Client: The target is a DUF1257 domain-containing protein from the Terrabacteria group.

Target sequence: MSHFTRVRTTLTDTATLAAALRELGFAEVEVHDTAQALHGHRGDVRPETAEVIVRRQHLGIASNDLGFARREDGSYEAIVSEFDRRKYGEAWMKKLLSTYGYLTAVAFAEQHGFAIATDEVETEGTRRLTLRRTVV

Starting nanobody sequence: DVQLVESGGGLVQPGGSLRLSCAASESISEFAPRAWYRQGPGEQRELVAVILPPGFELYADSVKGRFTISRDNAKNMVYLLMSNLRPEDTAVYYCNRGPGGPWGQGTQVTVSS

Consultant: Every verdict on binding is a prediction from a modeled interface, so structures and outcomes alike are computed, not measured.

Client: What does Phe56Gln/Pro99Glu do to the nanobody?

Consultant: It ranks far higher and becomes the running best. In CDR2, Gln56 gives up the ring's contacts with target Ser98 and Tyr102 but hydrogen-bonds to the backbone of target Thr126. In CDR3, Pro99 only rests against target His112, whereas Glu99 also hydrogen-bonds to it and to target Gln111. The new polar bonds may explain the gain, though neither edit can be credited alone.

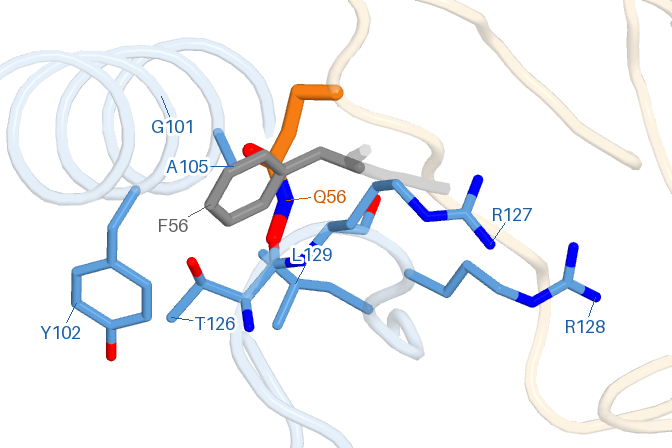
Phe56Gln near target Tyr102, Thr126 and Arg127, with the old side chain gray, the new one orange and target residues blue. The close-ups each come from a single predicted structure, whose polar contacts are dashed; some don't hold up in repeat predictions, and the text doesn't count them.

Client: From there, what about Gln56Phe/Glu99Arg?

Consultant: This mutant ranks lower than the running best. Phe56 recovers its earlier contacts but loses the bond to target Thr126, and Arg99 finds no steady partner. Arginine cannot accept hydrogen bonds as glutamate's side chain does, which may matter beside target Gln111 and His112.

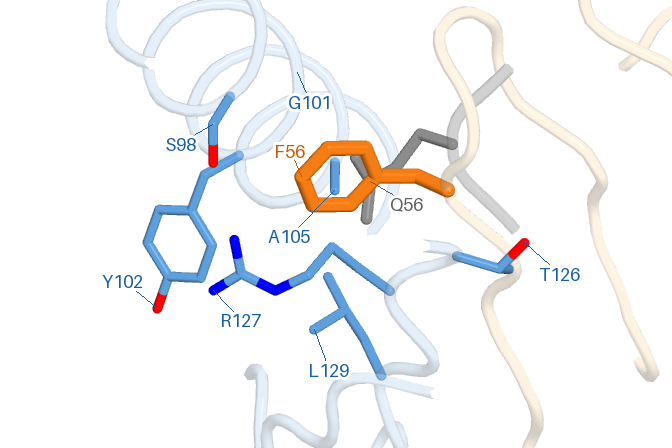
Gln56Phe beside target Ser98, Tyr102 and Thr126.

Client: And Gln56Phe/Gly100Asp, which leaves Glu99 in place?

Consultant: That pair is expected to hurt too. Phe56 again trades the bond to target Thr126 for contact with target Tyr102, while CDR3 position 100 makes no lasting contact as either residue. The shared loss hints that glutamine suits this design better than phenylalanine, but both mutants carry a second edit.

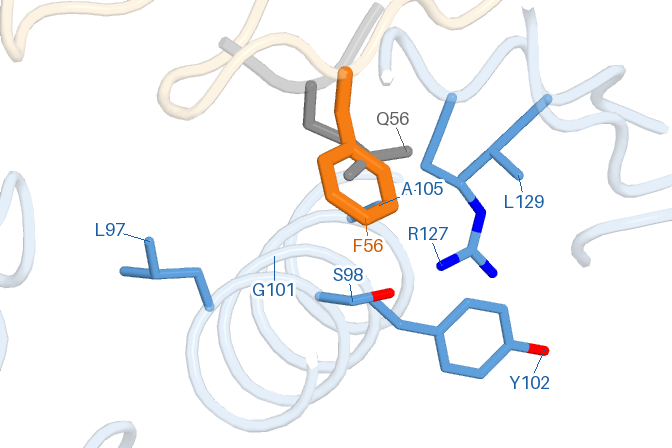
Gln56Phe with target Gly101, Tyr102, Arg127 and Leu129.

Client: How does Gln56Thr/Gly98Tyr fare?

Consultant: It ranks worse. In CDR3, Gly98 only grazes target Phe108, while Tyr98 lies against it and hydrogen-bonds to target His112. The shorter Thr56, however, keeps only target Arg127, losing Gly101, Leu129 and the Thr126 bond. That lost reach may outweigh anything the tyrosine adds.

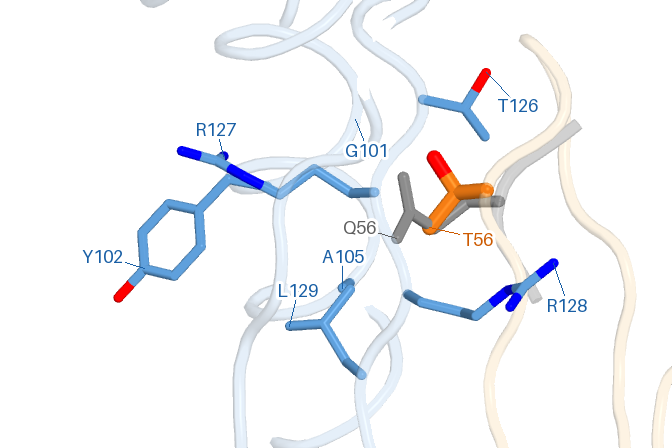
Gln56Thr near target Gly101, Thr126, Arg127 and Leu129.

Client: What happens with Val50Leu/Tyr59Phe?

Consultant: By the model, it is far less likely to bind. In the running best's CDR2, Val50 touches target Phe108, and Tyr59 lies against target Arg128 while pairing its backbone with Leu129 and Leu131. The mutant cannot be placed reliably, so no new contacts show why these conservative edits cost so much.

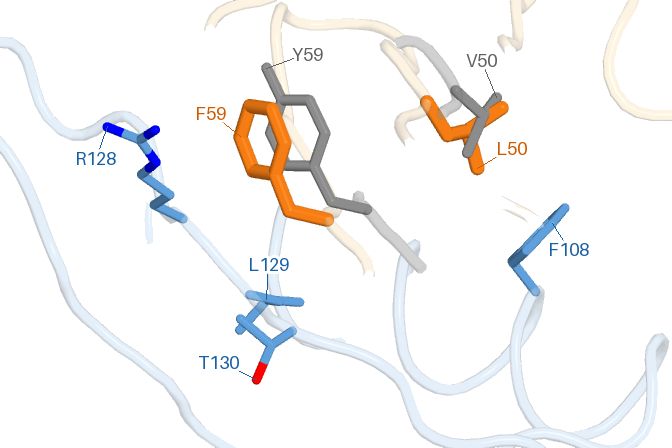
Val50Leu and Tyr59Phe with target Phe108, Arg128 and Leu129.

Client: What about Leu52Arg/Leu58Ile?

Consultant: It ranks far lower, with no trustworthy arrangement of the complex. Both CDR2 leucines ordinarily meet target Phe108, with Leu52 also reaching target Thr104 and Leu58 reaching target Ala105, Leu129 and Leu131. A charge or a differently branched side chain could disrupt this largely nonpolar patch.

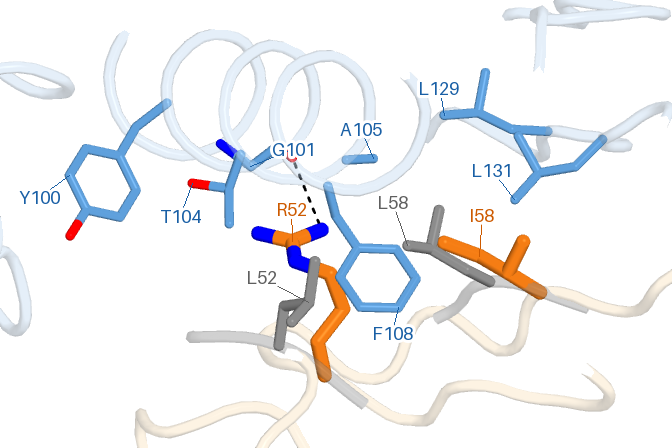
Leu52Arg and Leu58Ile among target Thr104, Ala105, Phe108 and Leu131.

Client: And Tyr59Phe on its own?

Consultant: That single edit ranks far worse. Phe59 keeps the contact with target Arg128 and both backbone bonds, so its own contacts do not explain the drop. Elsewhere, binder Gln56 loses its bond to target Thr126, and binder Glu57 its salt bridge to target Arg127. The hydroxyl may support the interface indirectly, and its removal could suffice to explain Val50Leu/Tyr59Phe.

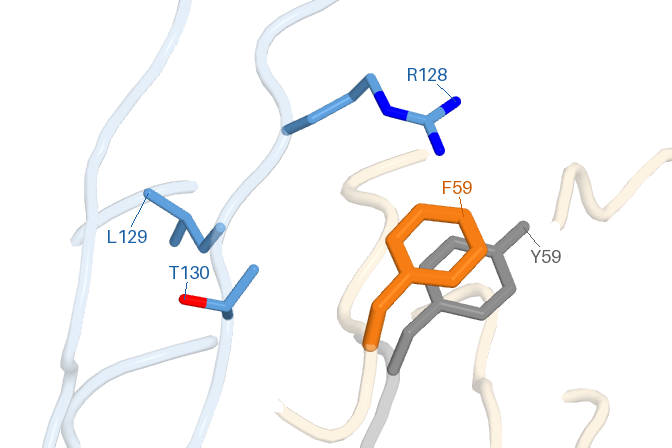
Tyr59Phe beside target Arg128, Leu129 and Thr130.

Client: Where does Pro53Leu/Glu99Arg land?

Consultant: Far lower than the running best. Pro53 in CDR2 only brushes target Tyr100 and Thr104, while Glu99 bonds to target Gln111 and His112. The mutant's position is too uncertain to read contacts from, so the cost could come from the charge reversal, the lost proline or both.

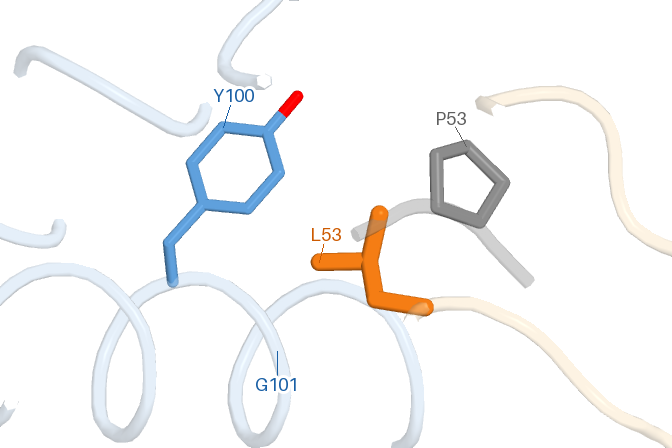
Pro53Leu near target Tyr100 and Gly101.

Client: What does Pro53Leu/Gln56Trp do?

Consultant: It is expected to help, and it becomes the running best. Leu53 settles against target Tyr100 and Thr104, which proline hardly reaches. Trp56 gives up the bond to target Thr126 but spans the target's helix, at Ser98, Gly101 and Tyr102, and its strand, at Arg127 and Leu129. Fuller packing plausibly explains the gain, though the two edits' shares are unknown. Leu53 is evidently tolerated, at least in this company.

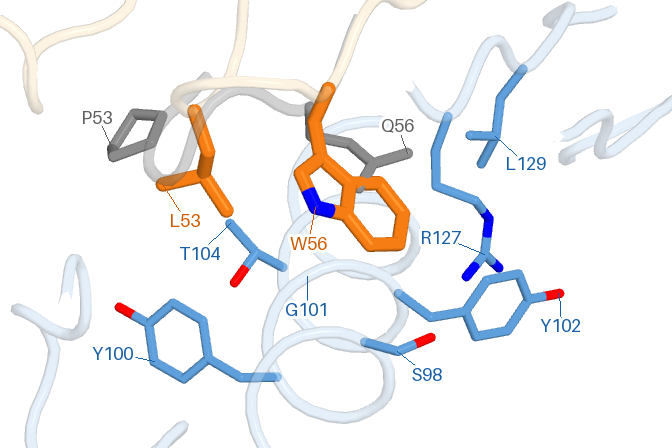
Pro53Leu and Gln56Trp with target Tyr100, Tyr102, Thr104 and Arg127.

Client: Building on that, how is Phe31Gln/Pro54Gln?

Consultant: The model makes it far less likely to bind. Phe31 in CDR1 covers target Thr10, Thr12 and Ser75; Gln31 bonds to the Thr10 backbone and keeps Thr12, but loses Ser75. Gln54 makes only glancing contacts where proline has no steady ones. Binder Gly55 also loses its backbone bond to target Arg127, so removing proline may loosen CDR2.

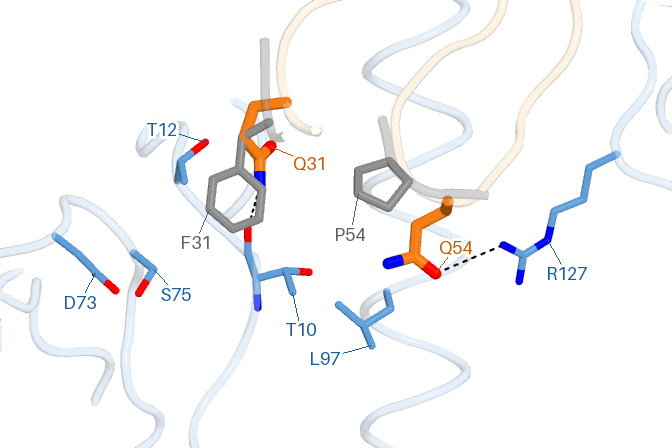
Phe31Gln and Pro54Gln near target Thr10, Thr12, Ser75 and Arg127.

Client: What about Trp56Tyr?

Consultant: It ranks far worse. Tyr56 hydrogen-bonds to the backbone of target Ser98 and still touches Gly101 and Arg127, but no longer meets target Tyr102 or Leu129. The new bond apparently cannot replace the fit of tryptophan's broad ring between helix and strand.

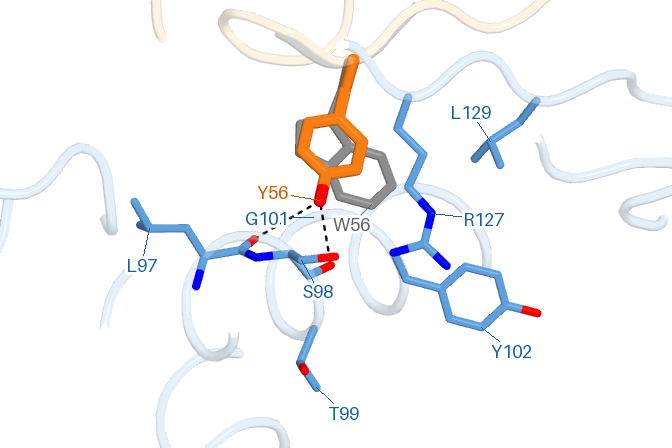
Trp56Tyr among target Ser98, Tyr102, Arg127 and Leu129.

Client: And Val50Ile/Leu52Asp?

Consultant: These edits are expected to hurt badly, and no dependable placement emerges. In the running best, Val50 and Leu52 both meet target Phe108, and Leu52 also covers target Thr104 and Ala105. Burying aspartate's charge there is probably costly, although the bulkier Ile50 may contribute.

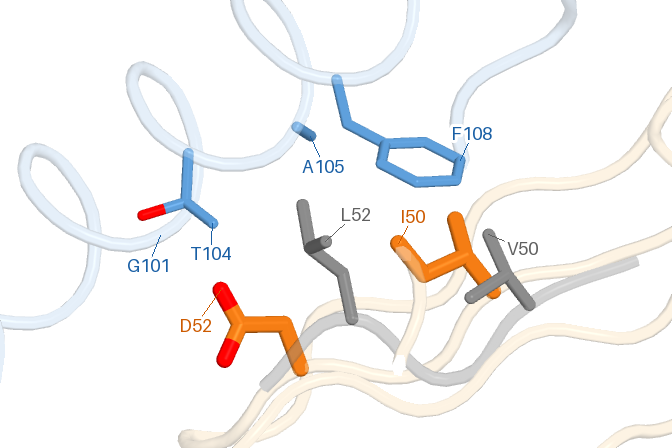
Val50Ile and Leu52Asp facing target Thr104, Ala105 and Phe108.

Client: How does Gly55Gln/Leu58Phe compare?

Consultant: It ranks far lower, again without a reliable complex. Binder Gly55 normally forms a backbone bond with target Arg127, and Leu58 fits against target Phe108 and Leu131. A rigid ring might crowd that space, or the CDR2 turn might miss glycine's flexibility.

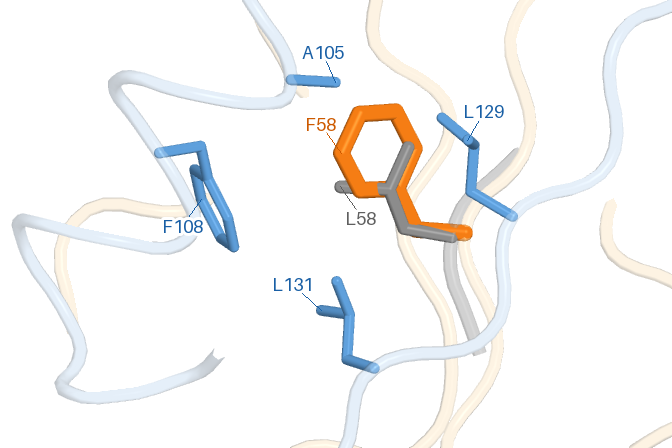
Leu58Phe beside target Ala105, Phe108, Leu129 and Leu131.

Client: What comes of Trp56Phe/Glu99Arg?

Consultant: This mutant is less likely to bind, by the model. Phe56 retains target Ser98, Gly101 and Arg127 but drops Tyr102 and Leu129. Binder Glu99 has no steady contact in the current running best, and neither does its replacement, so the visible loss lies at position 56.

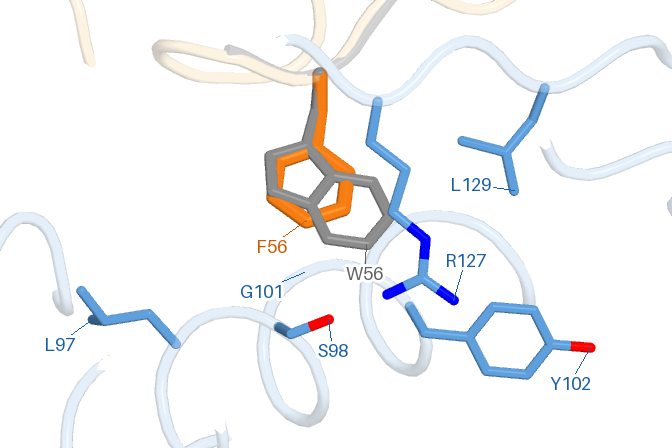
Trp56Phe near target Ser98, Tyr102 and Leu129.

Client: What about Leu53Phe/Gly55Asn?

Consultant: It ranks far worse. Phe53 touches target Thr10 instead of the leucine's partners, target Tyr100 and Thr104, while Asn55 preserves the backbone bond to target Arg127. Farther away, binder Asp61 loses its salt bridge to target Arg132. The ring may fit poorly against the helix, but the asparagine cannot be cleared.

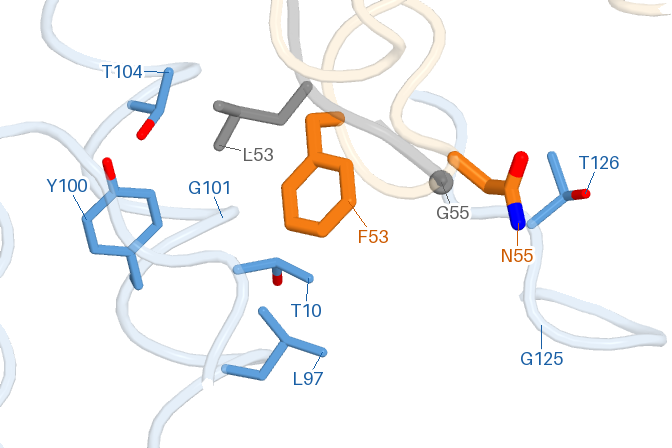
Leu53Phe and Gly55Asn with target Thr10, Tyr100 and Thr104.

Client: And Gly98Pro?

Consultant: It ranks higher and is carried forward as the running best. Gly98 only skims target Phe108 and His112, whereas Pro98 rests firmly against Phe108. Binder Lys64, in the framework, also gains a salt bridge to target Glu120. Proline probably supplies a compact nonpolar surface, and it may stiffen CDR3 as well.

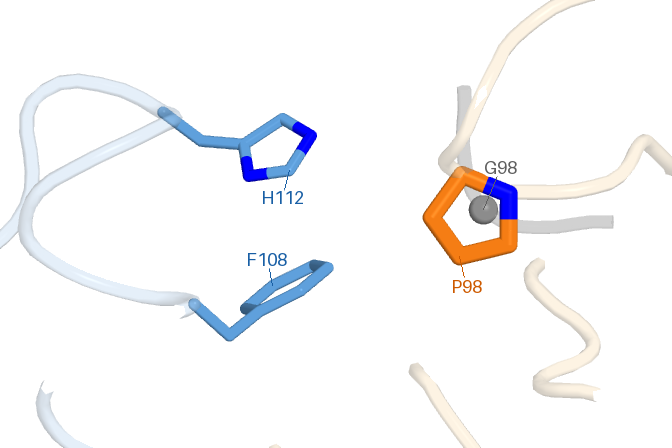
Gly98Pro beside target Phe108 and His112.

Client: On that design, what does Trp56Phe do alone?

Consultant: The edit is expected to hurt. Phe56 picks up target Leu97 but again loses Tyr102 and Leu129. With no accompanying edit, the preference for tryptophan is clear, and its wider reach across helix and strand is the likely reason.

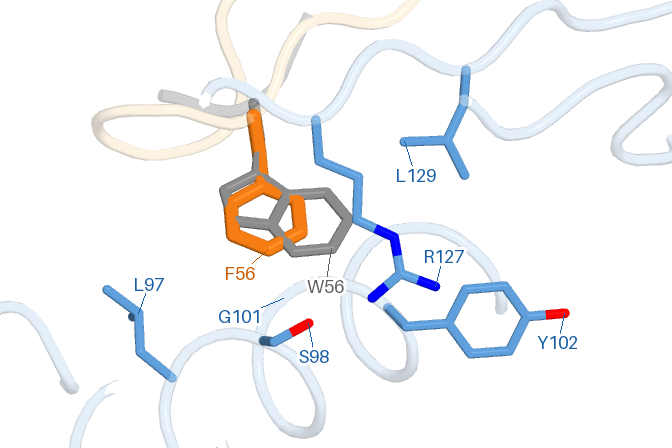
Trp56Phe among target Leu97, Tyr102, Arg127 and Leu129.

Client: How about Gly55Arg/Tyr59His?

Consultant: It ranks lower. Both positions keep their backbone bonds to the target strand, and Arg55 adds a hydrogen bond to the backbone of target Glu124. However, binder Glu57 stops lying against target Arg128, and binder Lys64 loses its salt bridge to target Glu120. Intact backbone pairing again seems insufficient, though either edit could be responsible.

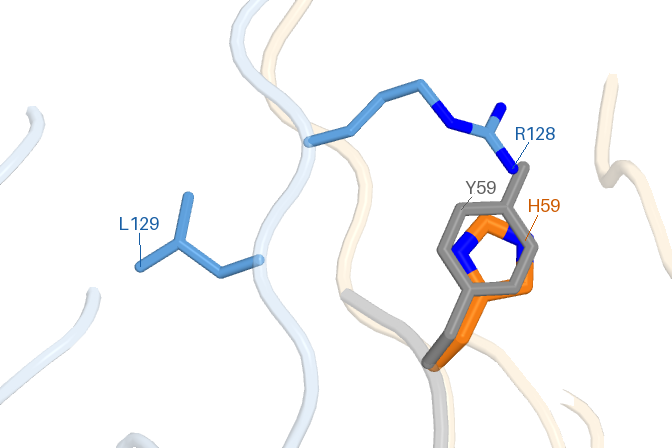
Tyr59His next to target Arg128 and Leu129.

Client: Which design is best overall?

Consultant: The one carrying Pro53Leu/Phe56Trp/Gly98Pro/Pro99Glu relative to the start. It ranks far better than the starting nanobody, and its predicted interface is confident.

Final sequence: DVQLVESGGGLVQPGGSLRLSCAASESISEFAPRAWYRQGPGEQRELVAVILLPGWELYADSVKGRFTISRDNAKNMVYLLMSNLRPEDTAVYYCNRPEGGPWGQGTQVTVSS

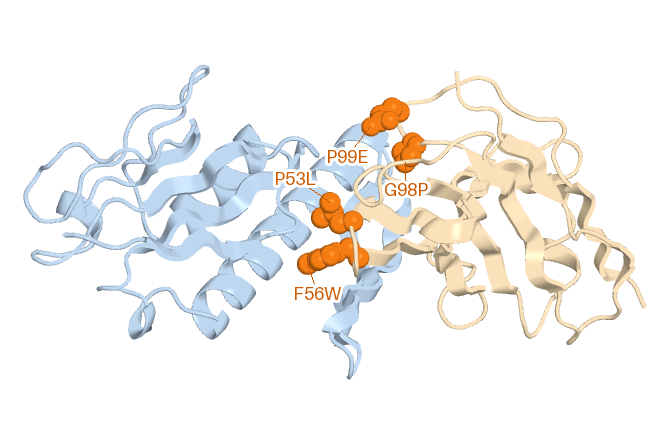
The whole final complex, with the target pale blue, the binder pale orange and side chains that differ from the start as orange spheres.

Client: So what does this target want from a binder?

Consultant: The predictions favor an interface carried mainly by CDR2. Binder Gly55, Glu57, Tyr59 and framework Asp61 pair their backbones with the target strand at Arg127, Leu129 and Leu131. Complementary charges flank that pairing, with binder Glu57, Asp61 and Lys64 meeting target Arg128, Arg132 and Glu120 respectively.

Along the target helix, they favor nonpolar side chains that fit closely. Binder Trp56 bridges helix and strand, Leu53 meets target Tyr100 and Thr104, and binder Leu47, Val50, Leu52, Leu58 and Pro98 surround target Phe108. Binder Phe31 covers a separate patch around target Thr10. Glu99 is retained but ends with no steady contact, so its own value is uncertain.

Single edits give the firmest advice on the binder: prefer tryptophan to phenylalanine or tyrosine at 56, tyrosine to phenylalanine at 59, and proline to glycine at 98. More tentatively, paired edits argue against a charge at 52, reshaped side chains at 50 and 58, phenylalanine at 53, arginine at 99, and replacing Phe31, Pro54 or Gly55. In these predictions, an extra hydrogen bond is no guarantee of a gain when packing is lost with it.